Interviewer: The target is a ProQ/FINO family protein from Morganellaceae.

Target sequence: MRQSEKHKVIKALSDKYPNAISIEPHEIKPLTDKFEGELFFELGKVPKEFKHAIIISIKWYKTWPDYLRAVAFGEYKVNVHGHKITLPTIKEREDARSKLKELNAWSKRCETLFKVNMGRKDAANR

Starting minibinder sequence: MSPGRAELYAILFGFFPEEGRRFLAAMSPEQRRALAEEARERLEVDPSASEYVQDMLEELERLQEQ

The two are predicted to dock like this:
């Protein structure tokens, strides 16, 4: 699929699930590990090609710098209804930081905030 | 009960028209009527809705006439 086609799918998903998927940078949240499963359960039976296109588009969404920042800073993963379910793991947060560094999208300010946020999330997980 | 389903399906129908036609044909008449109502509502709320919504609605109406 072309990037423009994936964007159309993400935009349509953001209209249908506005509390979970967003094209607005400050509203982008991590998605639960079960998000696609819940999505397909609500959609019911659809062609495999439809499912594949949605999966590819959500995979691409998860590579967006704003999505990676939400993961790295430990924002709650949300379900299809936008309910906060679980935190990204420490490994997921570190992997997101590494991907942002590869993209030249990780500043010194990001690193400072990451260290403060990592300490806060450790305290919250007790 | 899910608003916005029509636009999602319409975009995907535009990408996979053969599979989309079979999918629509496999739906029950009640399911097709519900989807057609959602498509009409989408076009009323947003007349700039993609040509995909209009194309899917035309197929749904064709199937209802069988």
């Amino acid at each position: 699929m072309r990037q423009s086609e994936k964007h159309k799918v993400i935009k349509a998903l953001s209209d249908k699930y506005p509390n979970a998927i967003s094209i607005e940078p400050h509203e982008i949240k991590p998605l639960t590990d079960k998000f696609e499963g819940e999505l397909f359960f609500e959609l019911g039976k659809v062609p495999k090609e439809f499912k594949h296109a949605i999966i590819i588009s959500i995979k691409w969404y998860k590579t967006w710098p704003d999505y990676l920042r939400a993961v790295a800073f430990g924002e709650y993963k949300v379900n299809v209804h936008g309910h906060k379910i679980t935190l990204p793991t420490i490994k997921e947060r570190e992997d997101a930081r590494s991907k942002l560094k590869e993209l030249n999208a990780w500043s010194k300010r990001c690193e400072t905030l990451f260290k403060v946020n990592m300490g806060r999330k450790d305290a919250a997980n007790r | 009960m899910s608003p916005g389903r029509a636009e999602l399906y319409a975009i995907l129908f535009g990408f996979f028209p053969e599979e989309g036609r079979r999918f629509l044909a496999a739906m029950s008449p009640e399911q097709r009527r519900a989807l057609a109502e959602e498509a009409r509502e989408r076009l009323e709320v947003d007349p700039s809705a993609s040509e995909y919504v209009q194309d899917m609605l035309e197929e749904l109406e064709r199937l209802q006439e069988q």

Designer: All structures and outcomes here come from computational prediction, not from measurement.

Interviewer: The first trial makes L8F and F23L in the binder. What happens?

Designer: The modelled interface deteriorates sharply. In the starting design, binder L8 rests against target A12, L13 and L43, while binder F23 covers target V46, P47 and F50. The variant has no reliable docked position. Both mutations keep hydrophobic character, so shape probably matters, though either could be responsible.

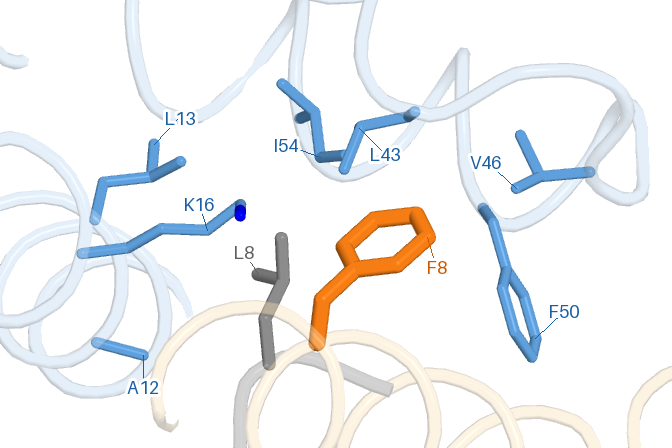
L8F is overlaid on the parent pose near target A12, L13 and L43, with the old side chain gray, the new one orange and target residues blue. Here and below, any dashes link polar atoms that lie close in one sampled model; some don't hold up in repeat predictions, and the text doesn't count them.

Interviewer: What about E7K with F23T?

Designer: The calculation strongly disfavors the pair and cannot place the binder confidently. Binder E7 lies near another negative charge, target D15, so lysine looks chemically reasonable there. But threonine is small and polar, a poor substitute for the ring that covers target V46, P47 and F50. This trial cannot separate their effects.

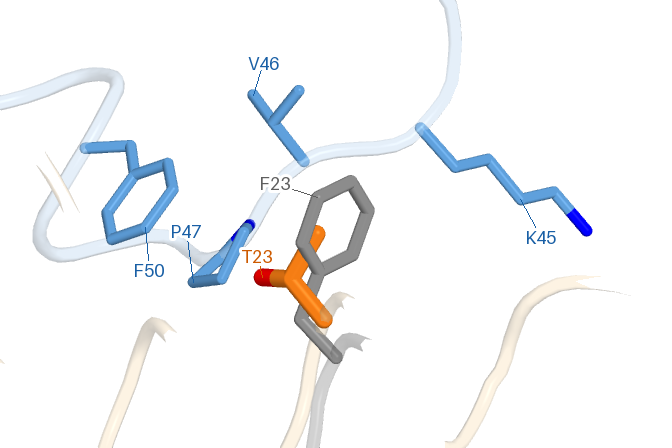
F23T is overlaid on the parent pose beside target V46, P47 and F50.

Interviewer: How does Y52F fare on its own?

Designer: It is predicted to bind more weakly. Binder Y52, in the fourth helix, makes a hydrogen bond to target K8. Phenylalanine keeps the ring but lacks the hydroxyl, and only grazes that lysine. The lost hydrogen bond is the likely cost.

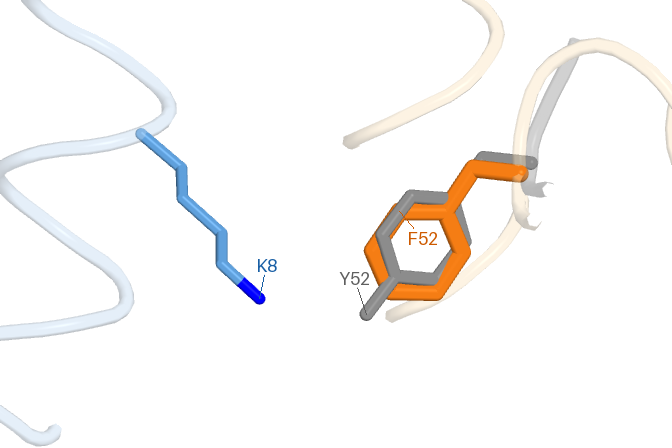
Y52F is shown with target K8.

Interviewer: The next trial combines G4E and E19N.

Designer: Predicted binding is much weaker, with no dependable pose. Binder G4, early in the first helix, only brushes target K16. Binder E19, in the second, lies against target E49 despite their matching charges. Asparagine would remove that repulsion but also shorten the side chain. The original contacts don't explain so large a loss.

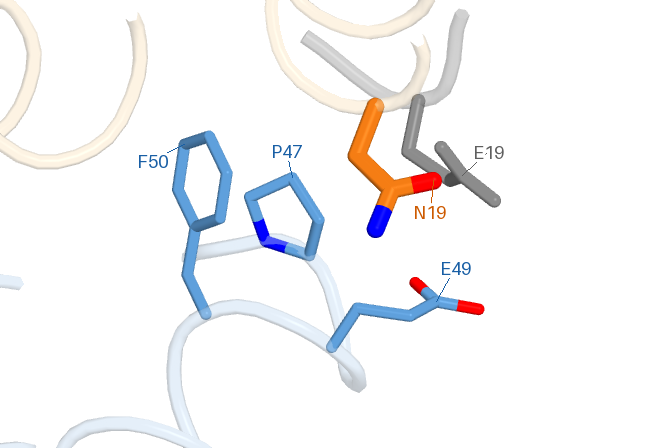
E19N is shown near target P47, E49 and F50.

Interviewer: And R5K together with Y9R?

Designer: That combination is heavily disfavored by the calculation. Binder R5 leans on target K16, while binder Y9 contacts target V46 and hydrogen bonds to the backbone of target L43. R5K preserves the charge, whereas Y9R puts a flexible, charged side chain on a hydrophobic surface. I suspect the latter, but the variant's placement is too uncertain to check.

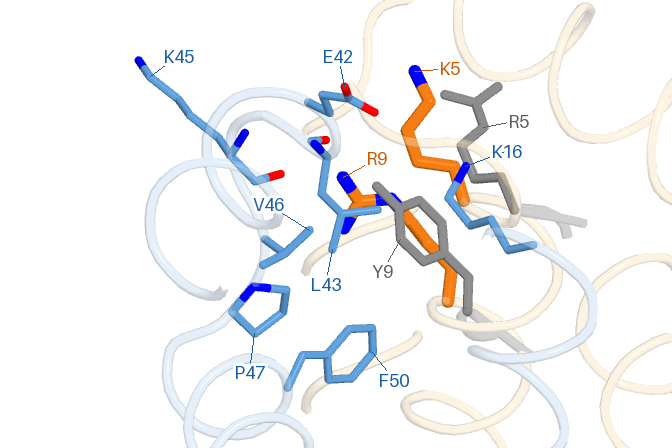
Y9R and R5K are overlaid on the parent pose near target K16, L43 and V46.

Interviewer: What do P3Q and F16S do?

Designer: The modelled interface deteriorates badly, and no convincing complex emerges. Binder P3 has only a glancing contact with target K16. Binder F16, in the loop after the first helix, spreads over target E49, F50 and A53. Serine cannot cover that surface, although replacing the proline could also alter the start of the helix.

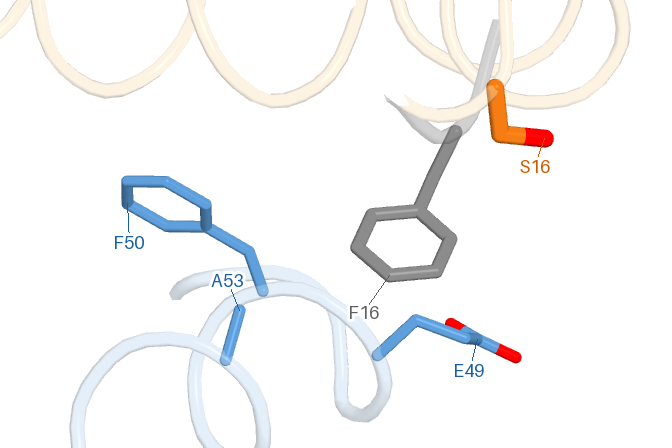
F16S is shown beside target E49, F50 and A53.

Interviewer: Suppose the binder carries G4D and L8A.

Designer: It is predicted to bind far more weakly, and its position becomes uncertain. Alanine lacks the reach of leucine, so it would probably leave a gap against target A12, L13 and L43. Aspartate adds a charge at the edge of the interface, near target K16. Either change could contribute.

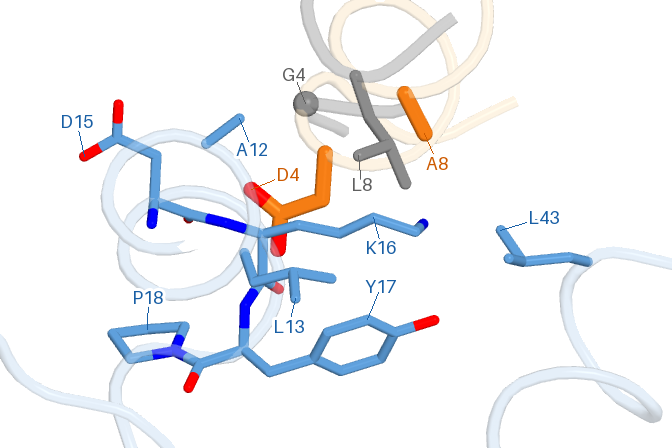
L8A and G4D are overlaid on the parent pose near target A12, L13, K16 and L43.

Interviewer: What does the single mutation E19K give?

Designer: The calculation disfavors it. Lysine removes the like-charge pairing with target E49 and still lies against that residue, but no salt bridge appears. Elsewhere, binder R42 comes close to target K11, bringing positive charges together. That may offset any benefit, so a charge reversal has to be judged across the whole interface.

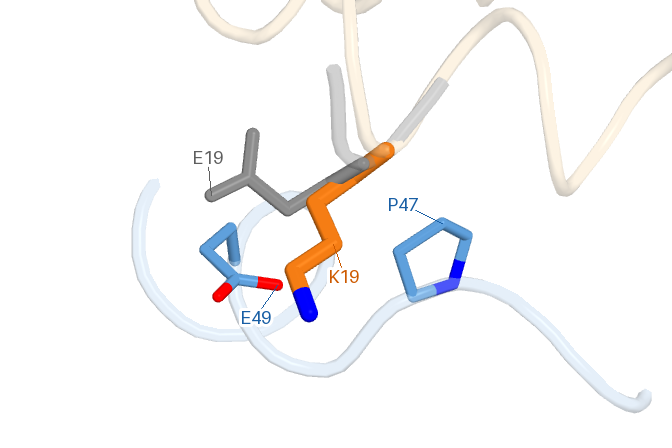
E19K is shown with target P47 and E49.

Interviewer: Next come F16E and Q64E.

Designer: The modelled interface deteriorates greatly, leaving no trustworthy pose. Binder Q64, in the fourth helix, has no consistent contact with the target, so suspicion falls on F16E. It swaps the ring lying on target F50 and A53 for a negative charge beside target E49. That is an inference, since both mutations arrive together.

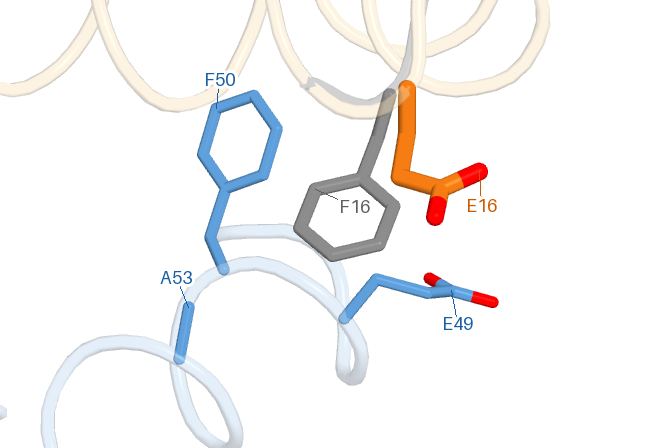
F16E is overlaid on the parent pose beside target E49, F50 and A53.

Interviewer: How about L8N alone?

Designer: Much weaker binding is predicted, and the binder finds no settled position. Asparagine is fairly close to leucine in size, but its amide needs hydrogen bond partners that the side chains of target A12, L13 and L43 cannot supply. With no second mutation involved, this is direct evidence that binder position 8 matters, probably through hydrophobic fit.

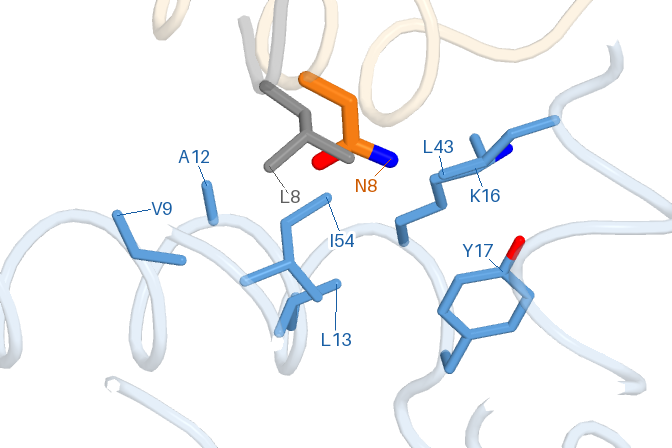
L8N is overlaid on the parent pose near target A12, L13 and L43.

Interviewer: What happens with R5T and F15I?

Designer: The modelled interface improves, and this variant replaces the starting design as the parent sequence. Binder T5 hydrogen bonds to target K16, where arginine simply leaned against it. A neutral hydroxyl plausibly suits that lysine better than another positive charge. Binder I15 keeps the contact phenylalanine had with target E5 but drops the one with target M1. Neither mutation can take the credit alone.

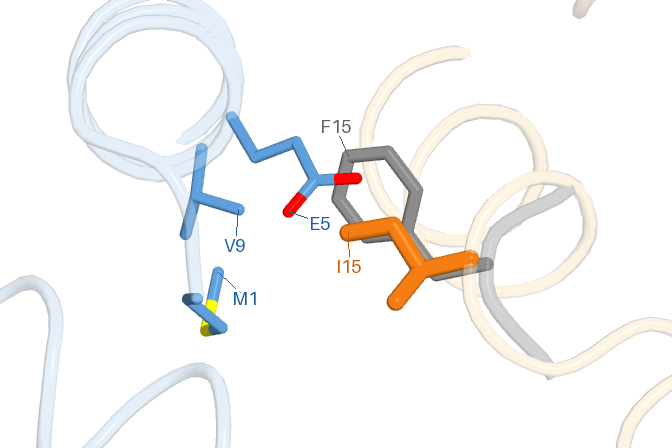
F15I is shown near target M1, E5 and V9.

Interviewer: On that parent sequence, what do E7R and Y9S do?

Designer: They are strongly disfavored by the calculation. Binder R7 forms a salt bridge with target D15 and keeps contact with target A12, but it also presses against the positively charged target K11. Meanwhile, binder S9 loses the hold tyrosine had on target L43 and V46. The lost packing, the repulsion or both may outweigh the salt bridge.

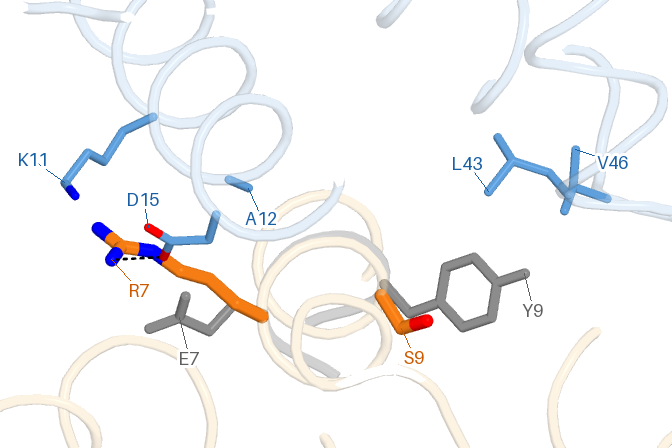
E7R and Y9S are shown with target K11, A12, D15, L43 and V46.

Interviewer: And G4Y with F23D?

Designer: This variant is predicted to bind much more weakly than the parent sequence. Binder Y4, for all its bulk, merely skims target K16. Binder D23 retains target P47 but loses V46 and F50, as might be expected of a short, charged side chain. Binder Y9 also shifts from target L43 and V46 onto F50. A new salt bridge between binder E51 and target K8 apparently cannot compensate.

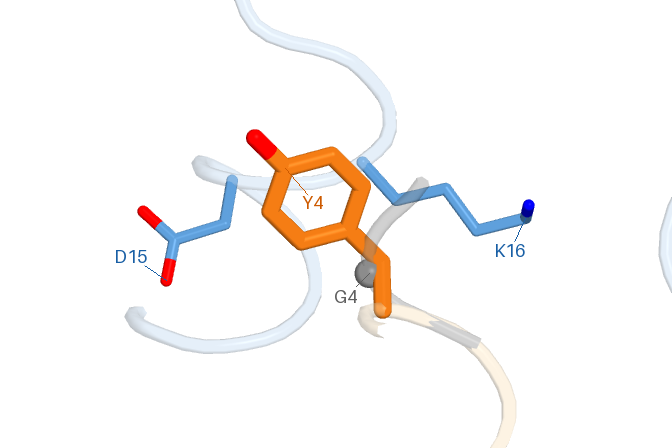
G4Y is shown near target D15 and K16.

Interviewer: How do I11L and L12M turn out?

Designer: The modelled interface deteriorates markedly. Binder L11 keeps the contact with target K8 and adds V9. Binder M12 stays on target F50 but trades I54 for A53. Binder Y9, though unchanged, loses target L43 and V46. These conservative mutations in the first helix may alter how it sits, disturbing packing nearby.

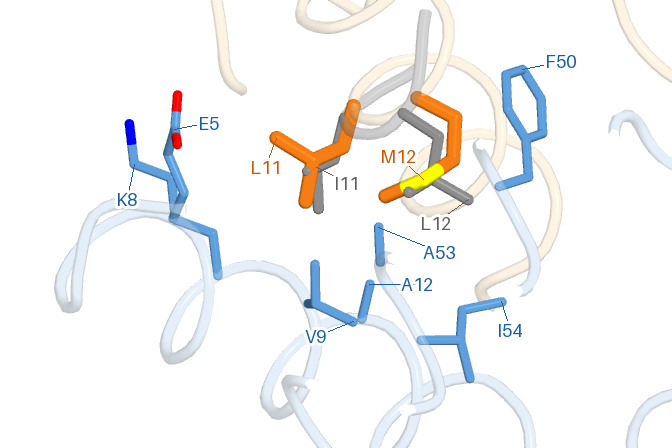
L12M and I11L are shown with target K8, V9, F50, A53 and I54.

Interviewer: What about E7K by itself?

Designer: It is predicted to bind more tightly, and joins R5T and F15I in the parent sequence. Binder K7 stays against target A12 and turns the repulsion with target D15 into a salt bridge, which seems worth losing the hydrogen bond from binder S2 to target K16. Unlike arginine, it shows no close approach to target K11. This also points to F23T as the problem in the second trial, although the parent sequence differed then.

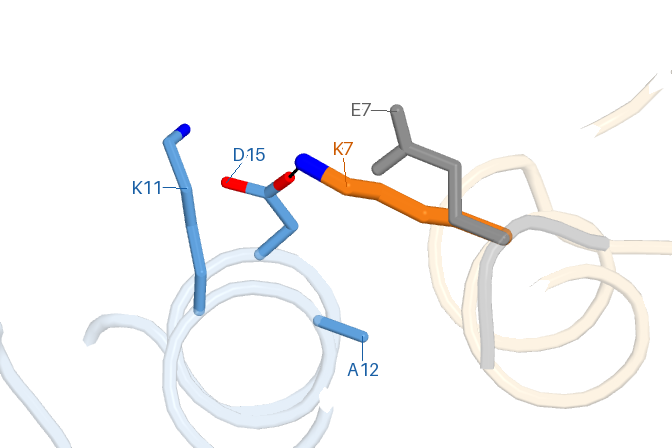
E7K is shown with target K11, A12 and D15.

Interviewer: The next trial pairs L8W with I15N.

Designer: The calculation disfavors it by a wide margin and yields no credible docking. Tryptophan may be too bulky for the site formed by target A12, L13 and L43, while asparagine removes the nonpolar side chain lying against target E5. The blame can't be divided, but larger, smaller and polar replacements for binder L8 have now all appeared in much poorer designs.

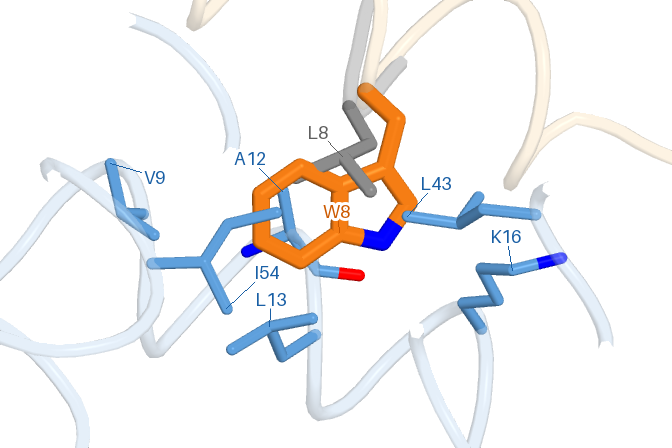
L8W is overlaid on the parent pose near target A12, L13 and L43.

Interviewer: What does F13Y do?

Designer: Predicted binding is essentially unchanged, so the parent sequence stays. Binder position 13, in the first helix, makes only faint contact with target F50 with either ring. The added hydroxyl seems to find nothing to gain or disturb.

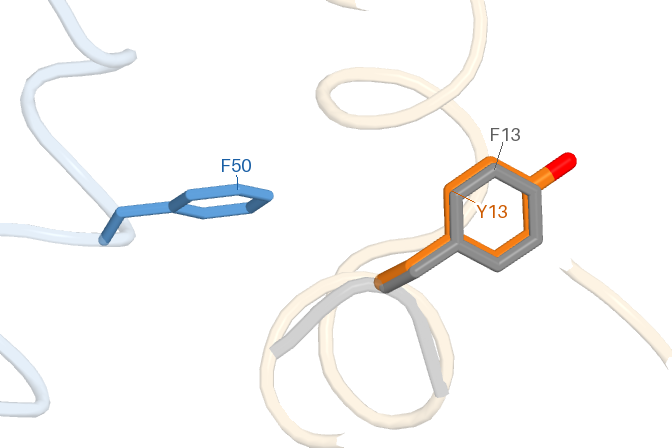
F13Y is shown with target F50.

Interviewer: Which design comes out best overall?

Designer: The one carrying R5T, E7K and F15I. It is predicted to bind far more tightly than the starting design, and its interface is modelled with confidence.

Final sequence: MSPGTAKLYAILFGIFPEEGRRFLAAMSPEQRRALAEEARERLEVDPSASEYVQDMLEELERLQEQ

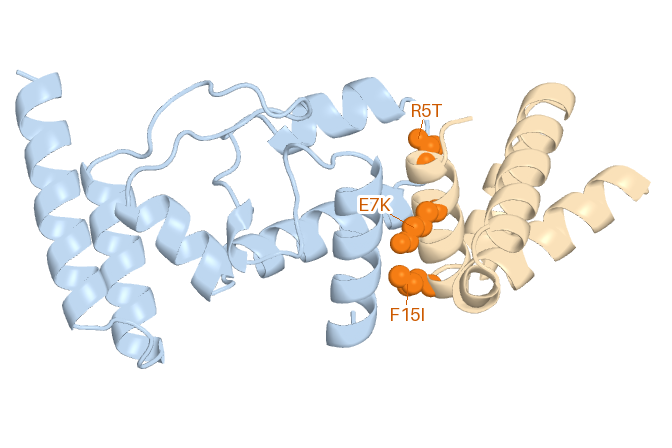
The whole final complex is shown with the target pale blue, the binder pale orange and the side chains that differ from the start as orange spheres.

Interviewer: So what does this target want from a binder?

Designer: The predictions favor a closely fitted hydrophobic center. That means leucine at binder position 8 against target A12, L13 and L43, and leucine at 12 against target F50 and I54, with isoleucine at 11 beside target K8 and V9. They also favor aromatic rings at binder positions 9, 16 and 23, covering the target surface around V46, P47, F50 and A53. Of these positions, only 8 was changed alone, so the others rest on paired mutations and contacts.

Around that center, they favor lysine at binder position 7 to pair with target D15, and the combination of threonine at 5, hydrogen bonding to target K16, with isoleucine at 15 by target E5. Tyrosine is preferred to phenylalanine at binder position 52, at least in the starting design, and glutamate to lysine at 19.

The calculations argue against putting small, polar or charged residues in the hydrophobic center, or assuming that one hydrophobic shape can replace another. Bringing positive charge close to target K11 also looks unhelpful, and in these models a new salt bridge does not rescue a design that has lost its central packing.